Changing an antibody Fv against a bacterial phytase-like domain-containing protein

The target is a bacterial phytase-like domain-containing protein: MKFFKSVAPILITSPTSFPSGIAVKTSSGTYWIKDNKRFKLVSDRAEQSWSFTTVLAEDSALSNIKVVGKLGFRDGTLIKNIADSKIYLISNNKRRQIVDPDSFAKYGLDRNKLIEVSDLESNMHDIGDPL

The starting Fv, numbered sequentially along each chain: VH: EVKLVESGGGLVKPGGSLKLSCAASGFNINDYIMSWVRQTADKRLEWVASIFPLGLIKYSGSVKGRFTISRDIARNILYLQMSSLRSEDTAMYYCARYENKEAYFDYWGQGTLVTVSA VL: DVVVTQTPLSLPVSLGDQASISCRSSQSLLFLNVKAPLEWYLQKPGQSPKLLIYKVSNRFSGVPDRFSGSGSGTDFTLKISRVEAEDLGVYYCFQSLRIPLTFGGGTKLEIK

Here is the predicted structure of the unmutated complex.
Amino acid sequence: MKFFKSVAPILITSPTSFPSGIAVKTSSGTYWIKDNKRFKLVSDRAEQSWSFTTVLAEDSALSNIKVVGKLGFRDGTLIKNIADSKIYLISNNKRRQIVDPDSFAKYGLDRNKLIEVSDLESNMHDIGDPL
Amino acid sequence: EVKLVESGGGLVKPGGSLKLSCAASGFNINDYIMSWVRQTADKRLEWVASIFPLGLIKYSGSVKGRFTISRDIARNILYLQMSSLRSEDTAMYYCARYENKEAYFDYWGQGTLVTVSA
Amino acid sequence: DVVVTQTPLSLPVSLGDQASISCRSSQSLLFLNVKAPLEWYLQKPGQSPKLLIYKVSNRFSGVPDRFSGSGSGTDFTLKISRVEAEDLGVYYCFQSLRIPLTFGGGTKLEIK
């Protein structure tokens, strides 16, 4: 039985379509693909929260795939606003401040998965009820 | 290639209303934090309002409740509806694009002048 | 609110001089592992502001290396090592860490 090595990602050079569920990174941004439509990530930090399989392409490769929406931080993401050290859970597309220290244990949240953000990045999401 | 062109400024009496427009080209306004920044005659700059890619809106305290920022994504136009205008609202109003990733204003329009006087 | 204070308000220079502009914030902008989003803009007469420096010390694309930014916490400085005629105008520092976003009052760099 031969040993197989992992193969480095290859650049897709001439695609006519992309599978639903991957992200495509170009010079203009990162786009999540769904049903031959695309959603633009609002920032690199928001992209970080999704763990997509990401492929590289030119912007021209996406010319026939309509931008139909935006993606912010994934629901379930913990963010820390570096301006005031407040921690939020992104829940139902809203930022919910964690005010009760027991919430980490109660909801099984992992402090090691905090994404540090500016006040502007935090304000990508509306305020929800605190935790 | 990125261009921002403001319009709709003019002379208005106190208590009046005015709607500013900012036509954007070379990029999609819903991809960036789009902002209004104003400059008074003494050259002071004041941030007025921003609309975020996901639609959240923030206003400075000086205009909250009187001004409404909005956008028409299909036409790529940013708006500022100004109501209950006061003499201190007299300024050059700039439309500005905020680069979300690197955190700076990278493109500004030429401005449109709003004068509020009796 | 973060108040940002610039000094001097007017800075007369001769061409070739070094110029230094100070910016002080009412609250610390430096925070754990992240450079402050503190920027410098230049507005020449009849023009809109243009970015010079972001994140305290990073020169924006096309900005000459005679411009340098420094500082941390509450105290920040823009230096121009050798002023040229194209550098004349009004300089603004700006913080974008905390809403409301705030500008300094401006410093006019002008010929003596």

Every structure and every shift in binding described here comes from computation, not experiment.

1. The first candidate carries light R98K, and computed binding goes up. The arginine in CDR-L3 only grazes target Ala83, Asp84 and Asp119, whereas the lysine rests against Ala83 and Asp119. The charge is unchanged, so the slimmer side chain probably fits better. This becomes the working design.

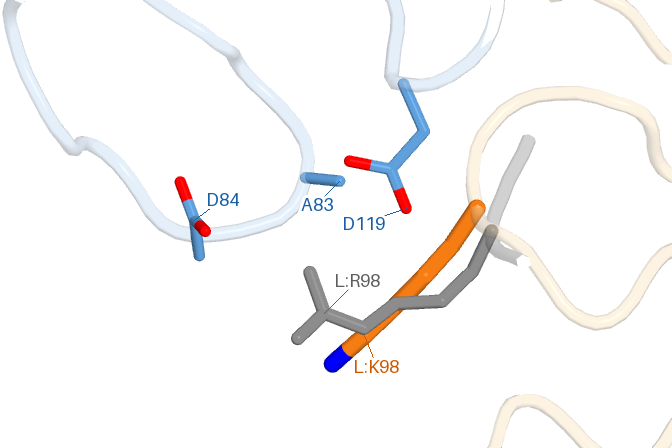
Light R98K beside target Ala83, Asp84 and Asp119, with the old side chain gray, the new one orange and target residues blue. Throughout, dashed lines are the polar contacts of just the one model drawn; some don't hold up in repeat predictions, and the text doesn't count them.

2. Heavy P53L with light F31W is predicted to be very harmful. In the working design, the proline meets target Lys70 and Met124, and the phenylalanine meets Ile82, Val117 and Ser118. The candidate cannot be placed reliably on the target, so no new contacts are available to explain the loss. Neither change is kept.

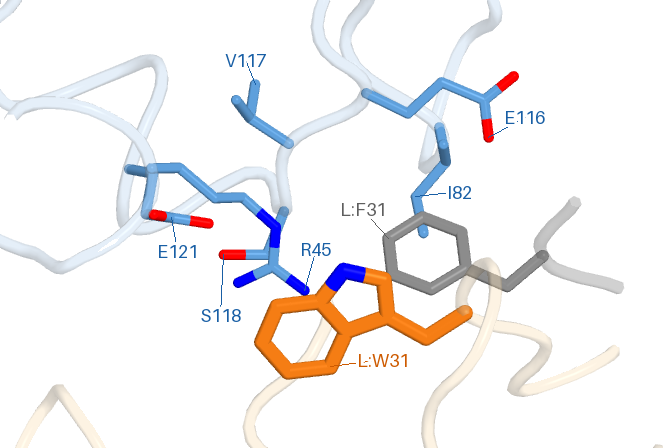
Light F31W with target Ile82, Val117 and Ser118.

3. With heavy P53L and L54M, computed binding goes down. Heavy Leu53 adds contact with target Val42 and a backbone hydrogen bond to Lys70, while heavy position 54 trades Val42 for Lys70 and Met124. However, target Lys70 loses its salt bridge to heavy Asp31 and now lies near the positive heavy Arg71, and heavy Ile33 leaves target Leu120. These costs may outweigh the gains, and the working design stands.

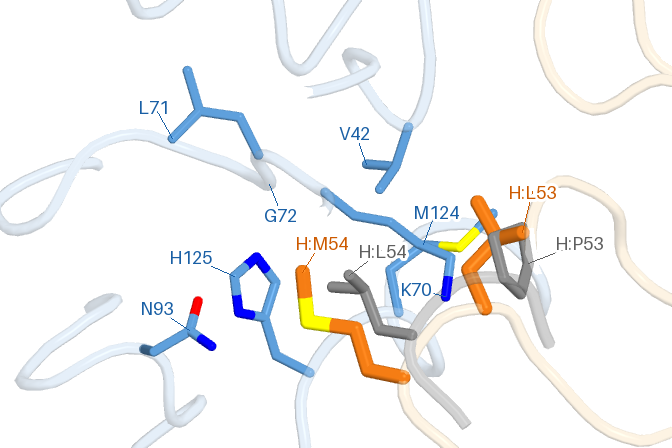
Heavy P53L and L54M near target Val42, Lys70 and Met124.

4. Pairing heavy L54M with light F31L is predicted to be helpful. The methionine lies against target Lys70 instead of Val42. Light Leu31 keeps the hydrophobic contact with target Ile82 and Val117 and exchanges Ser118 for Glu116. Flexible aliphatic side chains may settle well here, even though heavy Lys58 loses its hydrogen bond to target Asn123. Neither change can be credited alone, and both are carried forward.

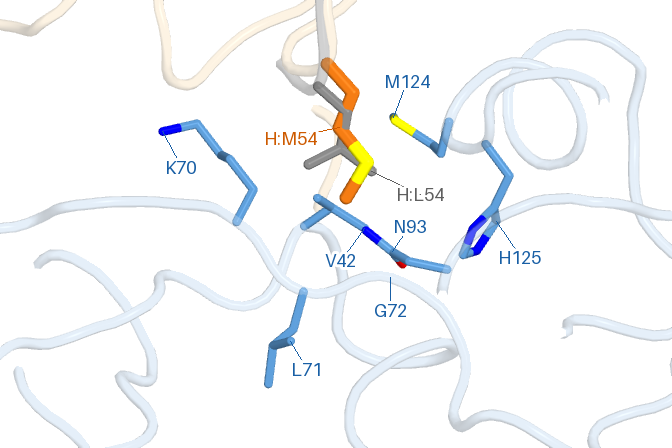
Heavy L54M among target Val42, Lys70 and Gly72.

5. Heavy K101R and light L31W send computed binding down. The arginine preserves the salt bridge to target Asp44 and adds one to Glu47. The tryptophan loses target Val117, however, and neighbouring light Leu32 loses its backbone hydrogen bond to target Glu116. In this setting, a poorer fit of CDR-L1 may cost more than the added charge pairing returns. The candidate is set aside.

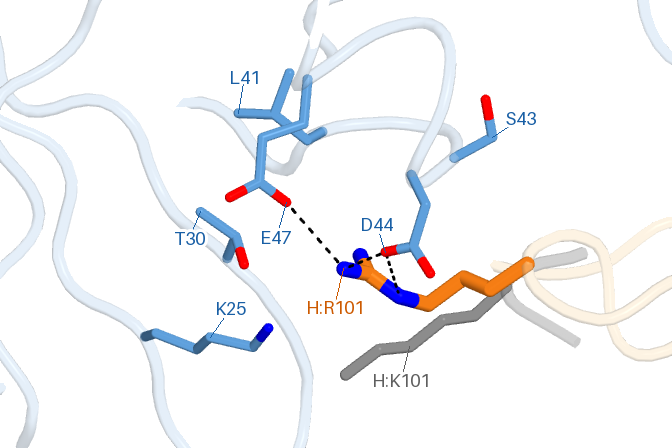
Heavy K101R with target Lys25, Asp44 and Glu47.

6. Heavy M54F together with light L97T is predicted to be harmful. The phenylalanine spreads from target Lys70 onto Val42, Leu71 and Gly72, but the salt bridge between heavy Asp31 and target Lys70 disappears. The threonine retains the backbone bond to target Asp119 while losing Ser118, and CDR-L1 gives up its Val117 contact and Glu116 hydrogen bond. Wider coverage at one site apparently fails to offset the losses, so both changes are dropped.

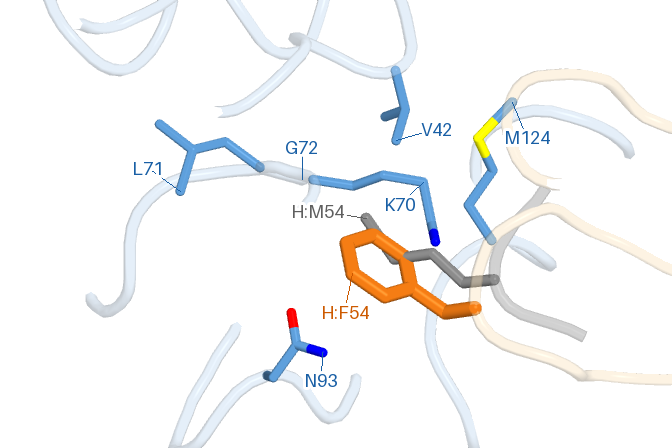
Heavy M54F against target Val42, Lys70, Leu71 and Gly72.

7. This candidate combines heavy F52Y, Y98R and E102D with light S96T, and computed binding falls sharply. Heavy Tyr52 still meets target Leu120 and Asn123, and heavy Asp102 avoids the glutamate's close approach to target Asp44. Heavy Arg98 and light Thr96 both touch target Leu120, which loses its contact with light Ile99. Placing a charge against that hydrophobic leucine is a plausible cost, although no change is isolated. None is kept.

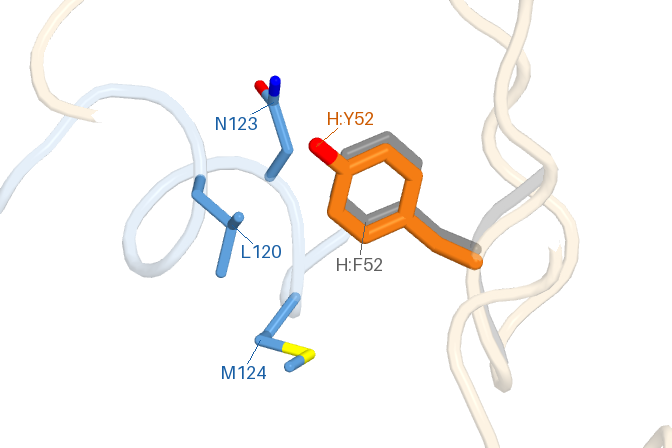
Heavy F52Y beside target Leu120, Asn123 and Met124.

8. Heavy N100D and light S96D are predicted to be strongly harmful. Their own contacts hardly alter: the first stays against target Met124, and the second stays at the edge of Ser118 and Leu120. Carboxylates are costly to strip of water, and these gain no positive partner, which may explain the result. Heavy Asp31 also loses its salt bridge to target Lys40. The working design is unchanged.

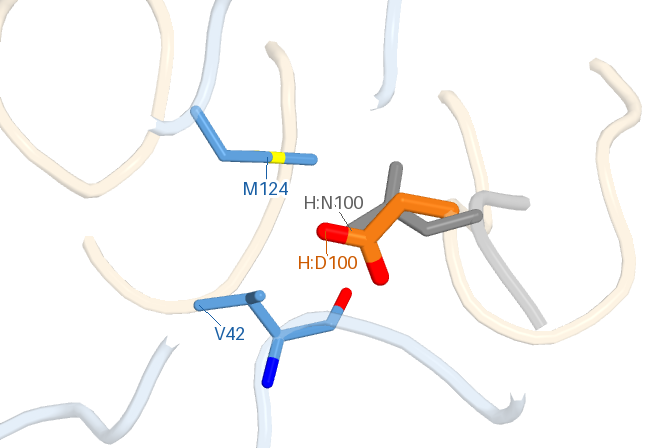
Heavy N100D near target Val42 and Met124.

9. When heavy F52L, P53L and K101R join light L32P, computed binding rises. Heavy Leu52 retains target Leu120 and Asn123. Heavy Leu53 keeps Met124, gains Val42 and hydrogen-bonds through its backbone to Lys70. Heavy Arg101 turns from target Asp44 toward Gly29 and the Thr26 backbone, and light Pro32 touches target Glu116 without the former hydrogen bond. Heavy Asp31 exchanges its salt bridges for a backbone bond to target Lys40. Better hydrophobic filling may contribute, but P53L and K101R also appear in earlier losses, so their company seems to matter. All four enter the working design.

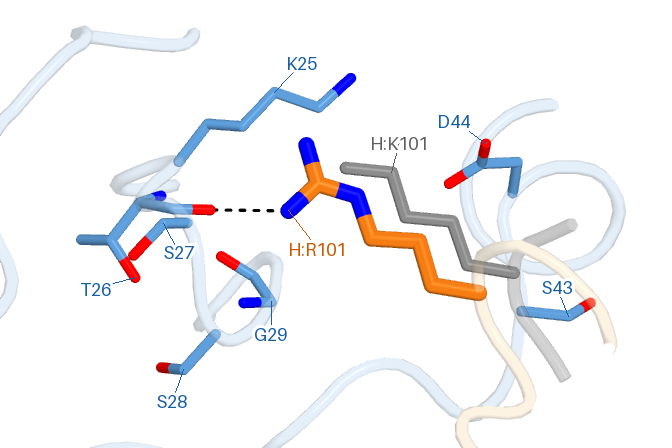
Heavy K101R with target Thr26, Gly29 and Asp44.

10. Heavy D31N and R101G with light P32L and L97F are predicted to be harmless, leaving computed binding about level. Light Phe97 adds target Ile82, Ala83 and a backbone bond to Leu120. Heavy Asn31 keeps the bond to target Lys40 and reaches Val67. Meanwhile, heavy Gly101 loses the bond to target Thr26, and light Leu32 only skims Glu116. Gains and losses seem to cancel, and the candidate is not adopted.

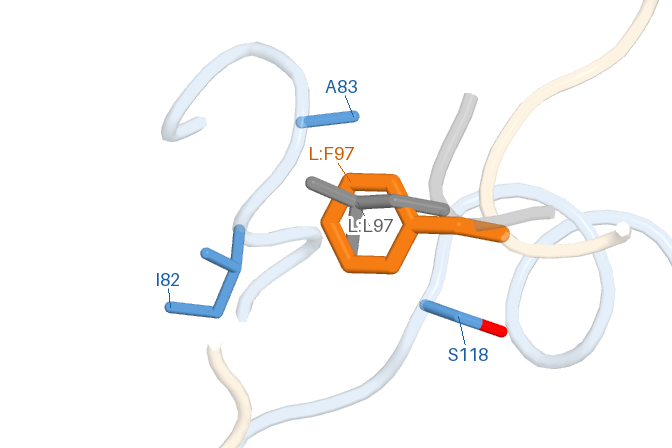
Light L97F beside target Ile82, Ala83 and Ser118.

11. Heavy Y32W and I33T, combined with light L31R and V34M, lower computed binding. Heavy Trp32 makes firmer contact with target Ser28, while heavy Thr33 and light Met34 remain marginal. Light Arg31 keeps target Ile82 but loses Val117, suggesting that a charged group suits this hydrophobic patch less well. Heavy Asn100 also loses its hydrogen bond to the backbone of target Val42. The changes are discarded.

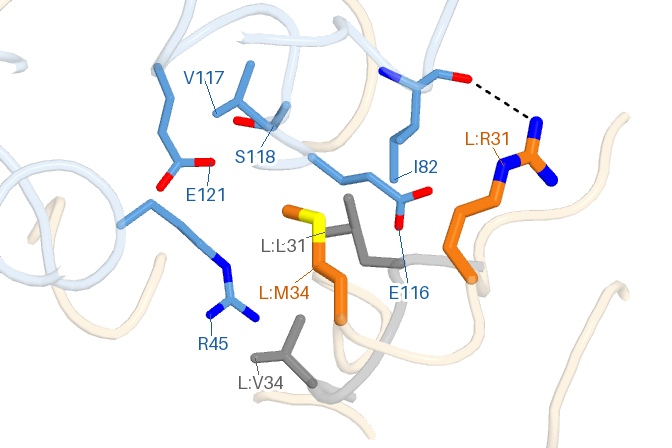
Light L31R and V34M near target Arg45, Ile82, Glu116 and Val117.

12. With heavy D31A and R101Y plus light L30Q and S96G, computed binding drops steeply. Heavy Ala31 preserves the backbone bond to target Lys40. Heavy Tyr101 leaves target Thr26 and Gly29 for Leu41, Ser43 and Asp44, and heavy Met54 loses target His125. Both light positions have only faint contact before and after. The contacts do not explain so large a loss, and the working design stays.

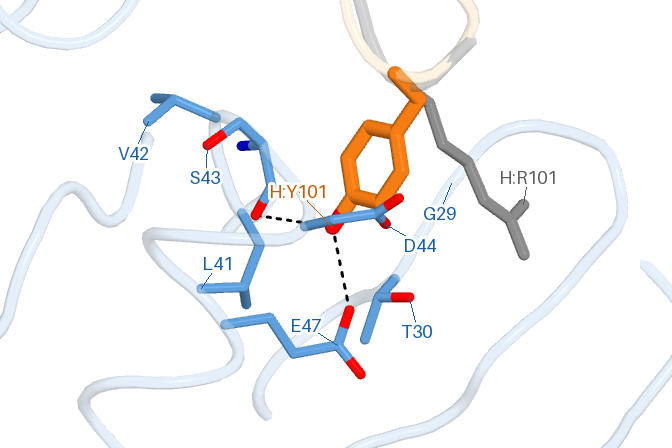
Heavy R101Y against target Leu41, Ser43 and Asp44.

13. The combination of heavy N30D and L53G with light L30R and I99L is predicted to be very harmful. Heavy Asp30 gains a salt bridge to target Lys70, and the light changes leave their own contacts much as before. Heavy Gly53 keeps its backbone bond but has no side chain to cover target Val42 and Met124. An emptied hydrophobic site and a looser loop are likely contributors. Nothing is carried forward.

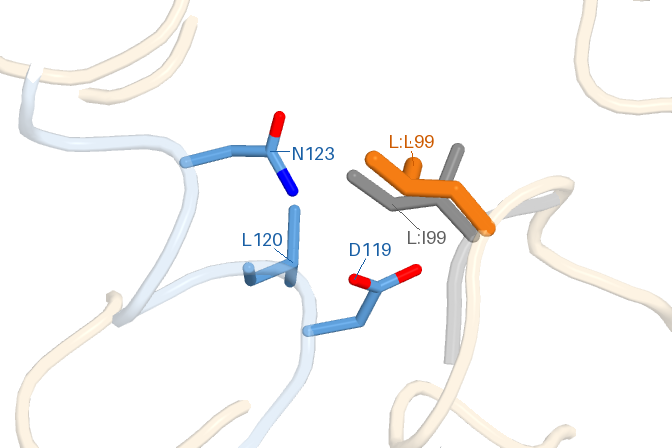
Light I99L with target Asp119, Leu120 and Asn123.

14. Heavy Y98M and light L31W raise computed binding, and both are kept. The methionine takes over the tyrosine's contact with target Leu120. The tryptophan holds target Ile82 and Val117, extends to Arg45, Ser118 and Glu121, and hydrogen-bonds to the Glu116 backbone. The same residue accompanies losses in candidates 2 and 5. The adjacent light Pro32 may now help position its ring, though that effect and the methionine's share are not isolated.

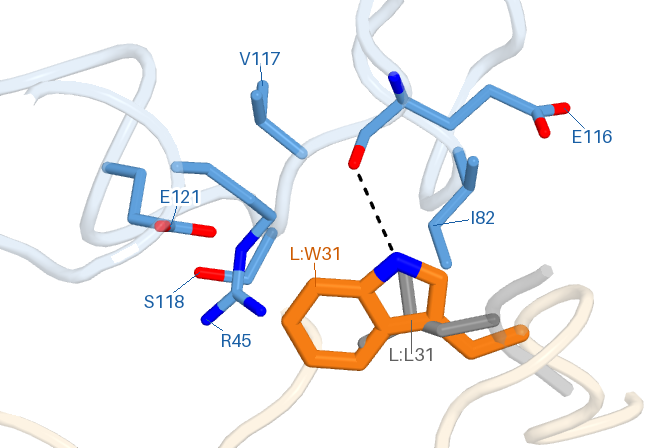
Light L31W among target Arg45, Ile82, Glu116, Val117, Ser118 and Glu121.

Candidate 14 is the best overall, with a confidently modelled interface and predicted binding far above the start. It carries heavy F52L, P53L, L54M, Y98M and K101R, and light F31W, L32P and R98K.

Its sequence is: VH: EVKLVESGGGLVKPGGSLKLSCAASGFNINDYIMSWVRQTADKRLEWVASILLMGLIKYSGSVKGRFTISRDIARNILYLQMSSLRSEDTAMYYCARMENREAYFDYWGQGTLVTVSA VL: DVVVTQTPLSLPVSLGDQASISCRSSQSLLWPNVKAPLEWYLQKPGQSPKLLIYKVSNRFSGVPDRFSGSGSGTDFTLKISRVEAEDLGVYYCFQSLKIPLTFGGGTKLEIK

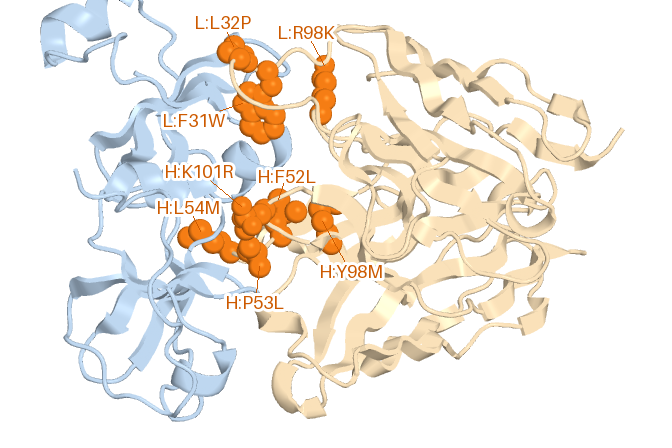
The whole final complex, with the target pale blue, the binder pale orange and side chains that differ from the start as orange spheres.

The predictions favor hydrophobic side chains supported by backbone hydrogen bonds. Heavy Leu53 and Met54 cover target Val42 and Met124, while heavy Met98 and light Ile99 and Leu101 gather around target Leu120. Target Ile82 and Val117 suit leucine at light 31, or tryptophan when the surroundings allow. Backbone bonds tie light 97 and 99 to target Asp119, heavy 30 and 53 to target Lys70, and heavy 31 to target Lys40. Heavy Arg101 offers a positive partner to target Asp44, and lysine is preferred to arginine at light 98, the only change tested alone.

With less certainty, because the changes come in groups, the predictions disfavor new charges beside target Leu120, Met124 or Val117, glycine at heavy 53, and replacement of light Ser96. An added salt bridge is no assurance of better computed binding when hydrophobic contact is lost along with it.